Interviewer: The target is UDP-glucose 4-epimerase from Paraburkholderia.

Target sequence: MSLNGTISGAAWTVIAETVPAPQGGFGCRIHVSYAPPEAQFTREFTHHSTFENETTAILEGLREGVLWVELKTRRAFHM

Starting antibody Fv: VH: DVQLQESGPSLVKPSQTLSLTCSVTGDSITSHQWSWIRKFPGNRLEYMGYVPSGGSTYYNPSLKSRISITRDTSKNQYYLDLNSVTTEDTATYYCANFLLQYWGQGTLVTVSA VL: DIVLTQSPATLSVTPGNSVSLSCRASQSDDSSEHWYQQKSHESPRLLIKYATTRASGIPSRFSGSGSGTDFTLSINSVETEDFGMYFCQQREDFRVTFGGGTKLEIK

Designer: Every structure and binding effect here is computed, not measured.

Interviewer: Numbering each chain sequentially, the first trial puts isoleucine in place of heavy-chain (HC) Gln33, which contacts target Thr13 and Ile15, and tyrosine in place of HC Gly54, whose backbone hydrogen-bonds Thr13. Does this strengthen binding?

Designer: No, predicted binding gets far weaker. No reliable pose emerges, so the cause is unclear.

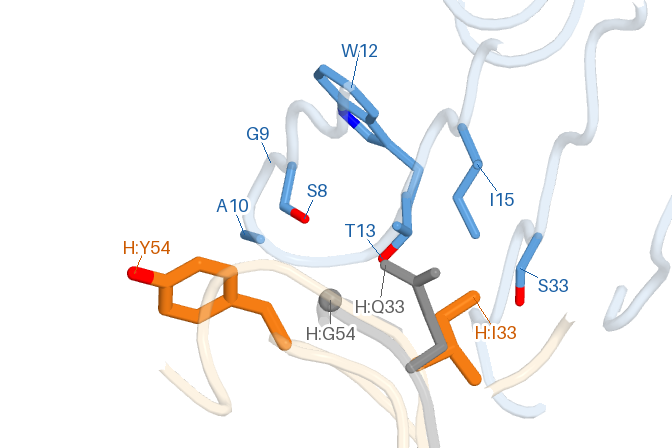
HC Ile33 and Tyr54 near target Thr13 and Ile15, with old side chains gray, new ones orange and target residues blue. These views use one predicted model apiece and draw its polar contacts as dashes; some don't hold up in repeat predictions, and the text doesn't count them.

Interviewer: How's binding affected by phenylalanine in place of HC Tyr58, which grazes target Gln40, and glycine in place of light-chain (LC) Asp30, which grazes target Arg29?

Designer: Positively, in the prediction, so both carry forward. Gly30 makes no lasting contact, but Phe58 lies against target Ser33, Ala35, Gln40 and Thr42, perhaps seating better without the hydroxyl.

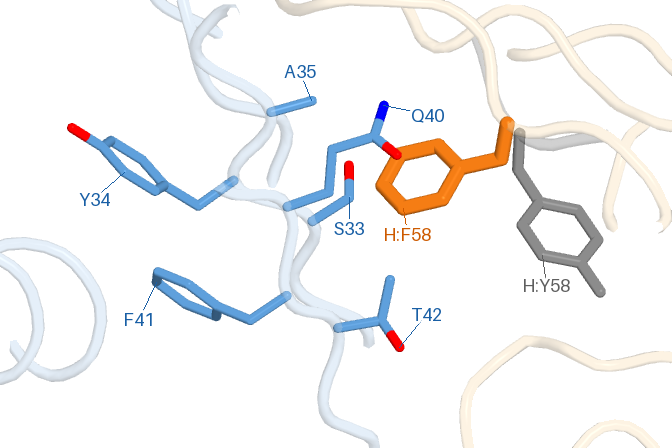
Phenylalanine replacing HC Tyr58, near target Ser33, Ala35 and Gln40.

Interviewer: Next comes phenylalanine in place of HC Leu99, which contacts target His31, with aspartate, tyrosine and proline replacing non-contacting LC Gly30, Glu92 and Arg95. Describe how this variant binds.

Designer: It is predicted to bind more tightly than the best design so far, and succeeds it. Phe99 covers target Asn4, Ile15 and Glu17, Asp30 salt-bridges target Arg29, and Tyr92 hydrogen-bonds target Arg43. Together these apparently outweigh lost hydrogen bonds to target Thr6 and Thr13.

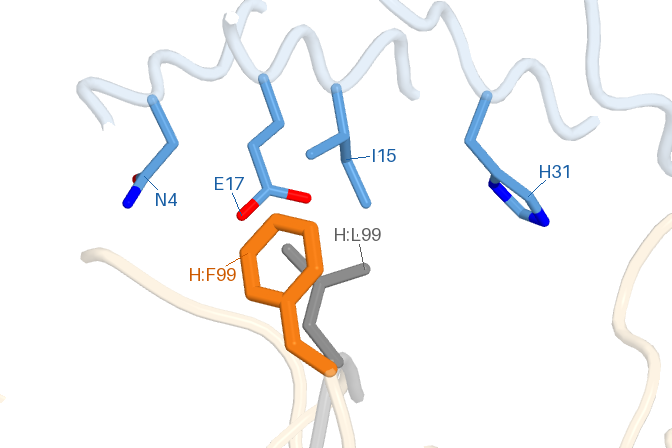
Phenylalanine replacing HC Leu99, near target Asn4, Ile15 and Glu17.

Interviewer: Serines replace HC Pro52 and Gly54, which brush target Thr13 and Ser8 respectively. Asparagine replaces HC Ser56, which brushes target Ala10 and Ala35, and leucine replaces non-contacting LC Ala55. True or false: it no longer binds as well.

Designer: False; modelled binding improves, and all four stay. Asn56 hydrogen-bonds the target's Ala10 backbone and rests on Ala35, possibly anchoring its loop.

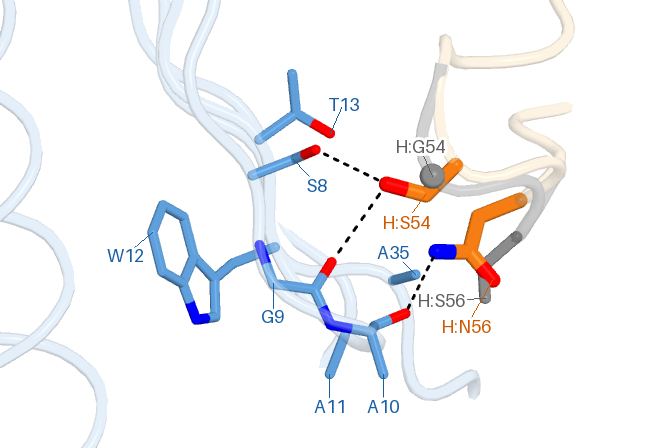
HC Asn56 and Ser54 near target Ser8, Ala10 and Ala35.

Interviewer: Tryptophan replaces HC Phe58, which covers the target patch around Ala35, and histidine replaces LC Arg91, which salt-bridges target Glu44. State how the interaction changes.

Designer: The predicted interaction is diminished. Tryptophan covers the same residues, while histidine hardly reaches Glu44, so the lost charge pairing may be responsible.

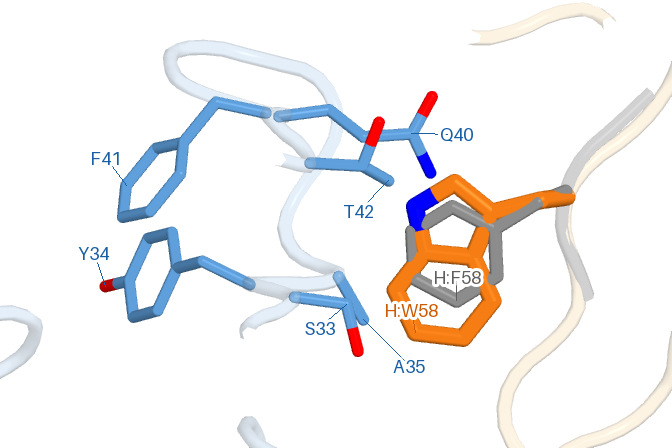
Tryptophan replacing HC Phe58, near target Tyr34, Ala35 and Gln40.

Interviewer: Serine replaces non-contacting HC Thr30, and glycine replaces LC Ser31, which skims target Arg29. In which direction does that push binding?

Designer: Upward, by prediction, making this the best design so far. Neither new residue holds the target and some polar contacts disappear, so the contacts don't explain it.

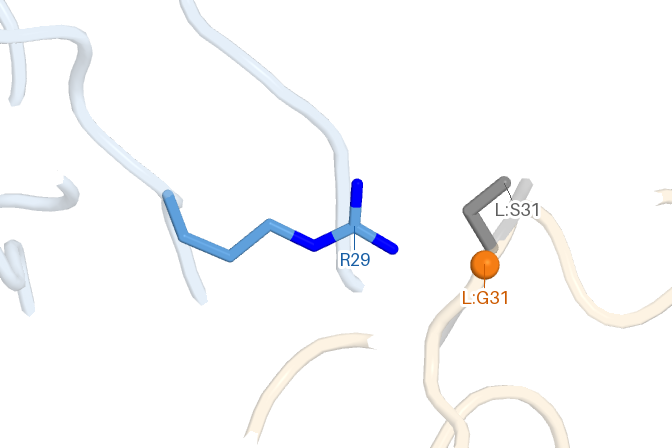
Glycine replacing LC Ser31, near target Arg29.

Interviewer: Tyrosine replaces LC Ser32, hydrogen-bonded to target Glu44, and asparagine replaces LC Lys49, bonded to target Ser2 and Glu17. Phenylalanine replaces LC Thr53, against target Pro20, and threonine replaces LC Tyr92, hydrogen-bonded to target Arg43. Do these mutations strengthen binding?

Designer: No, computed binding gets much weaker. Phe53 meets target Val19 and Pro20, and Thr92 bonds target Arg29, but that probably cannot repay the lost polar links, including lysine's salt bridge.

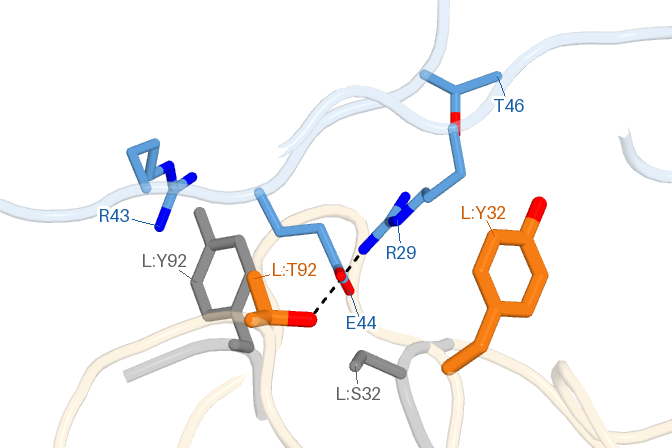
LC Thr92 and Tyr32 near target Arg29, Arg43 and Glu44.

Interviewer: Those mutations of LC Ser32 and Lys49 return, with glutamates in place of LC Asp29, which grazes target Arg29, and LC Asp30, which salt-bridges it. How's binding affected?

Designer: Very negatively, the prediction says. Tyr32 now contacts target Arg29, Glu44, Phe45 and Thr46, but the salt bridges to Glu17 and Arg29 vanish. Added packing seems a poor substitute for paired charges.

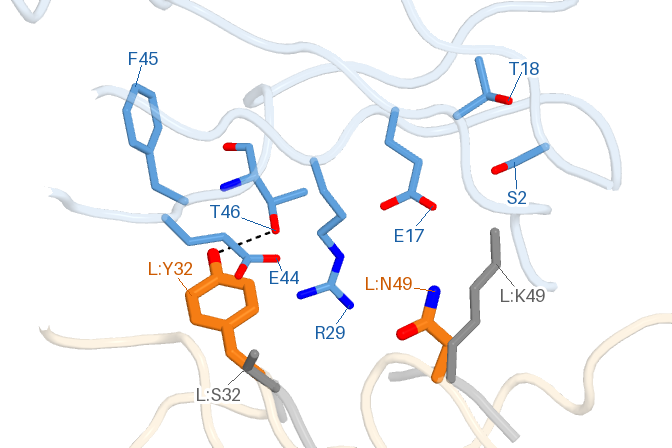
LC Tyr32 and Asn49 near target Glu17, Arg29 and Glu44.

Interviewer: Threonine and alanine replace HC Asn56 and Thr57, which hydrogen-bond target Ala10 and Gln40 respectively. Valine replaces non-contacting HC Ile29, and serine replaces LC Thr53, against target Pro20. Describe how this variant binds.

Designer: More weakly than the best design so far, as modelled. Thr56 still meets target Ala35, but both hydrogen bonds go and Ser53 scarcely reaches Pro20. Any of these losses could matter.

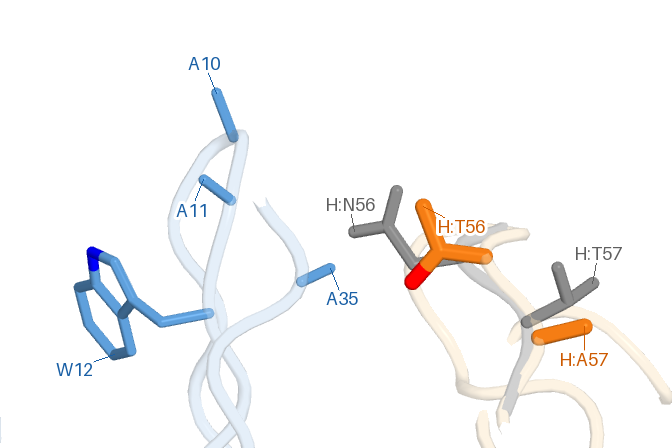
HC Thr56 and Ala57 near target Ala10 and Ala35.

Interviewer: Tyrosine replaces HC Phe99, which covers target Asn4, Ile15 and Glu17, and phenylalanine replaces LC Asp30, the partner of target Arg29. True or false: it no longer binds as well.

Designer: True, it is expected to bind far less well. Tyr99 retains only Glu17, and Phe30 offers Arg29 a backbone hydrogen bond but no charge. Both mutations may contribute.

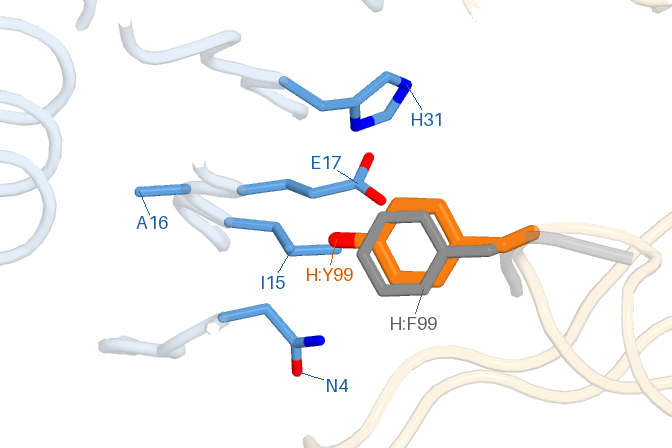
Tyrosine replacing HC Phe99, near target Asn4, Ile15 and Glu17.

Interviewer: Alanine replaces HC Ser54, which skims the target around Gly9, and leucine replaces LC Phe94, which skims target Thr42. State how the interaction changes.

Designer: The computed interaction is diminished. Ala54 stays peripheral and Leu94 actually settles against Thr42, so the contacts offer no clear reason.

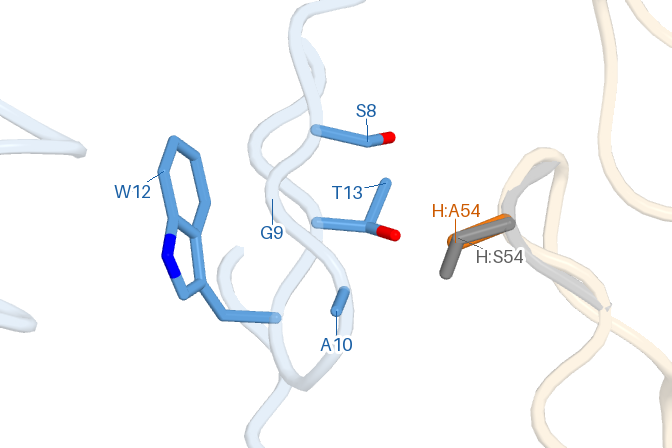
Alanine replacing HC Ser54, near target Ser8, Gly9 and Thr13.

Interviewer: Alanine in place of HC Ser54 returns, with threonine in place of LC Ser56, which brushes target Met1. Which way does that push binding?

Designer: Nowhere; predicted binding stays about level, and neither is kept. The light contacts persist. This suggests Leu94 causes the previous trial's drop, unless threonine compensates here.

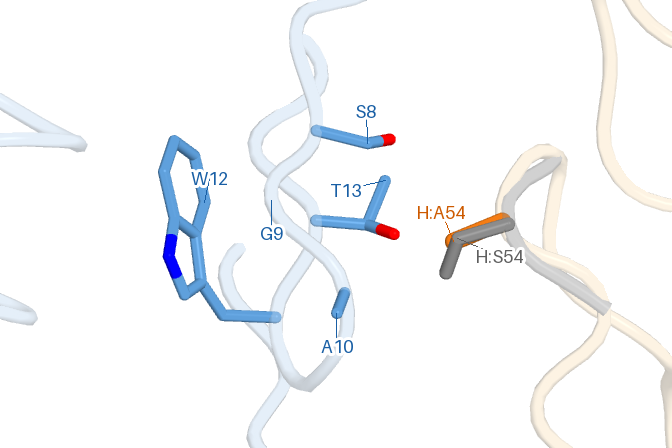
Alanine replacing HC Ser54, near target Ala10, Trp12 and Thr13.

Interviewer: Lysine replaces LC Asp30, paired with target Arg29. Tryptophan replaces LC Tyr50, which hydrogen-bonds target Glu17 and His31 and lies against Val19 and Arg29. Does this strengthen binding?

Designer: No, modelled binding gets far weaker. Trp50 contacts target Arg29 and Glu44 but loses tyrosine's hydrogen bonds, and lysine probably repels Arg29.

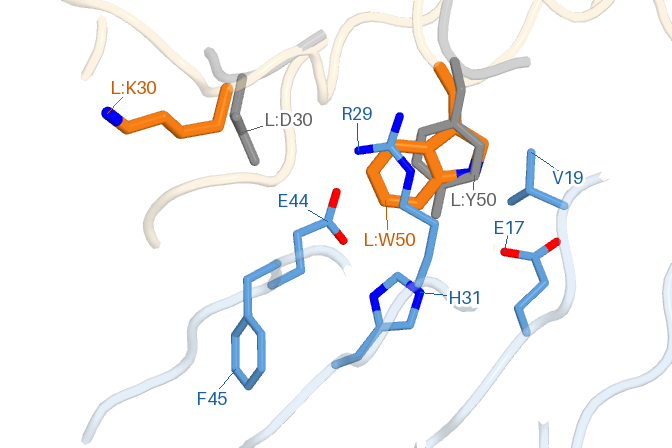
LC Trp50 and Lys30 near target Glu17, Arg29 and His31.

Interviewer: Phenylalanine replaces HC Ser31, which grazes target Thr6, and leucine replaces HC Ser53, hydrogen-bonded to target Ser8. Proline replaces HC Phe58, on the target's Ala35 patch, and glutamate replaces LC Tyr50, bonded to target Glu17 and His31. How's binding affected?

Designer: Very negatively, by prediction, with no dependable pose. Removing two interface rings and putting an acid near Glu17 are plausible causes.

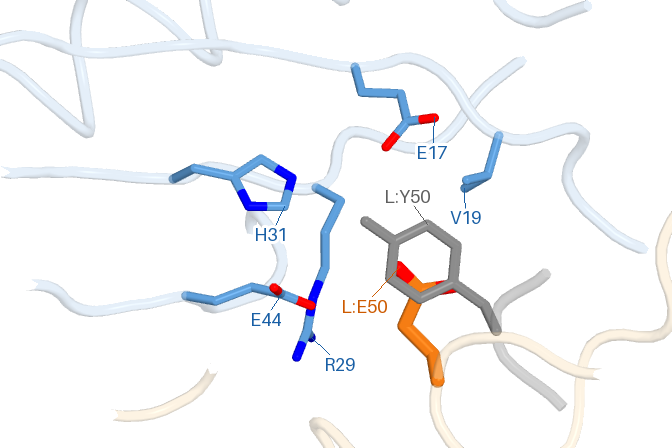
Glutamate replacing LC Tyr50, near target Glu17, Val19 and His31.

Interviewer: Now take tyrosine in place of HC Phe58, on that same patch, and glutamate in place of LC Tyr92, bonded to target Arg43. Describe how this variant binds.

Designer: It is predicted to bind more weakly. Tyr58 keeps the packing and adds hydrogen bonds to target Ser33 and Ala35, while Glu92 trades Arg43 for a salt bridge with target Arg29. Losing Arg43, or stripping water from the new hydroxyl, may cost more than those bonds return.

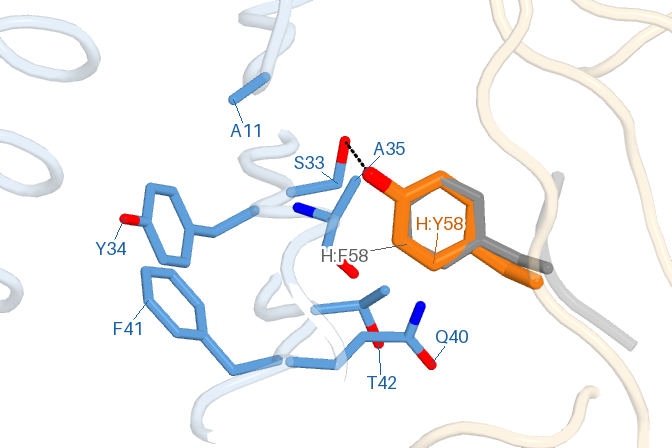
Tyrosine replacing HC Phe58, near target Ser33 and Ala35.

Interviewer: Aspartate replaces HC Ser54, loosely beside target Ser8, and methionine replaces HC Phe58 on its patch. Arginine replaces LC Lys49, bonded to target Ser2 and Glu17, and glycine replaces LC Arg91, now only brushing target His31 and Glu44. True or false: it no longer binds as well.

Designer: True, computed binding falls sharply. Asp54 meets Ser8, and Arg49 keeps Glu17 but loses Ser2. Met58 holds only target Gln40 and its neighbours lose contacts, suggesting the ring supports that loop.

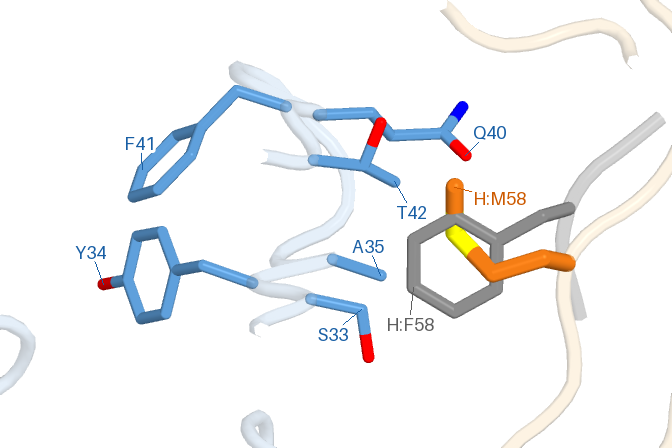
Methionine replacing HC Phe58, near target Ala35, Gln40 and Thr42.

Interviewer: Glycine replaces HC Tyr50, which skims target Ser33 and Thr42, and aspartate replaces HC Asn56, bonded to target Ala10. Valine replaces non-contacting HC Tyr102, and tyrosine replaces LC Lys49, the partner of target Ser2 and Glu17. In which direction does binding move?

Designer: Steeply downward, as modelled. Gly50 loses touch, and Tyr49 makes only glancing contacts, though LC Arg91 picks up Glu17. Asp56 loses the Ala10 bond, perhaps because its side chain cannot donate one.

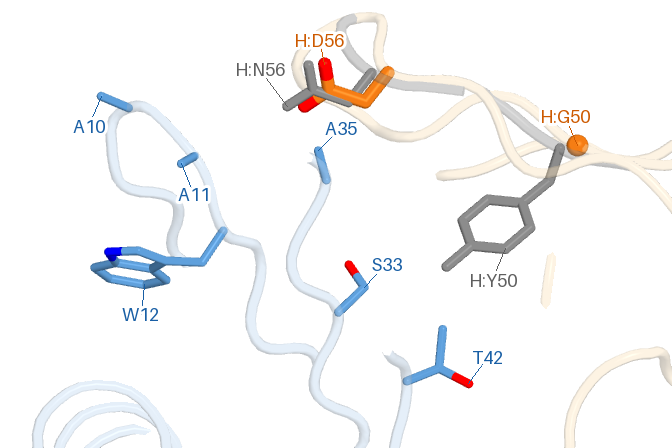
HC Asp56 and Gly50 near target Ala10, Ser33 and Thr42.

Interviewer: Which design is best overall?

Designer: The sixth trial's, predicted to bind far better than the start, with a confidently modelled interface. It carries HC Ser30, Ser52, Ser54, Asn56, Phe58 and Phe99, and LC Gly31, Leu55, Tyr92 and Pro95, with LC Asp30 restored.

Its sequence: VH: DVQLQESGPSLVKPSQTLSLTCSVTGDSISSHQWSWIRKFPGNRLEYMGYVSSSGNTFYNPSLKSRISITRDTSKNQYYLDLNSVTTEDTATYYCANFFLQYWGQGTLVTVSA VL: DIVLTQSPATLSVTPGNSVSLSCRASQSDDGSEHWYQQKSHESPRLLIKYATTRLSGIPSRFSGSGSGTDFTLSINSVETEDFGMYFCQQRYDFPVTFGGGTKLEIK

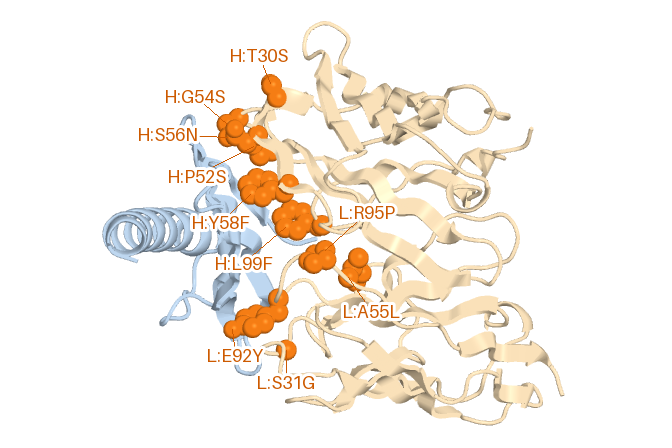
The final complex, target pale blue and binder pale orange, with changed side chains as orange spheres.

Interviewer: What does this target want from a binder?

Designer: The predictions favor phenylalanines against its strands: at HC 58 over target Ser33 to Ala35, Gln40 and Thr42, and at HC 99 over target Asn4, Ile15 and Glu17. They favor complementary charges, with LC Asp30 facing target Arg29 and LC Lys49 facing target Glu17. They also favor hydrogen bonds from LC Tyr50 to target Glu17 and His31, LC Ser32 to target Glu44, LC Tyr92 to target Arg43, and HC Asn56 to the target's Ala10 backbone.

Because the mutations come in groups, each preference is an inference. On that basis, avoid breaking those charge pairs, exchanging those rings even for similar ones, or trading established hydrogen bonds for bulk.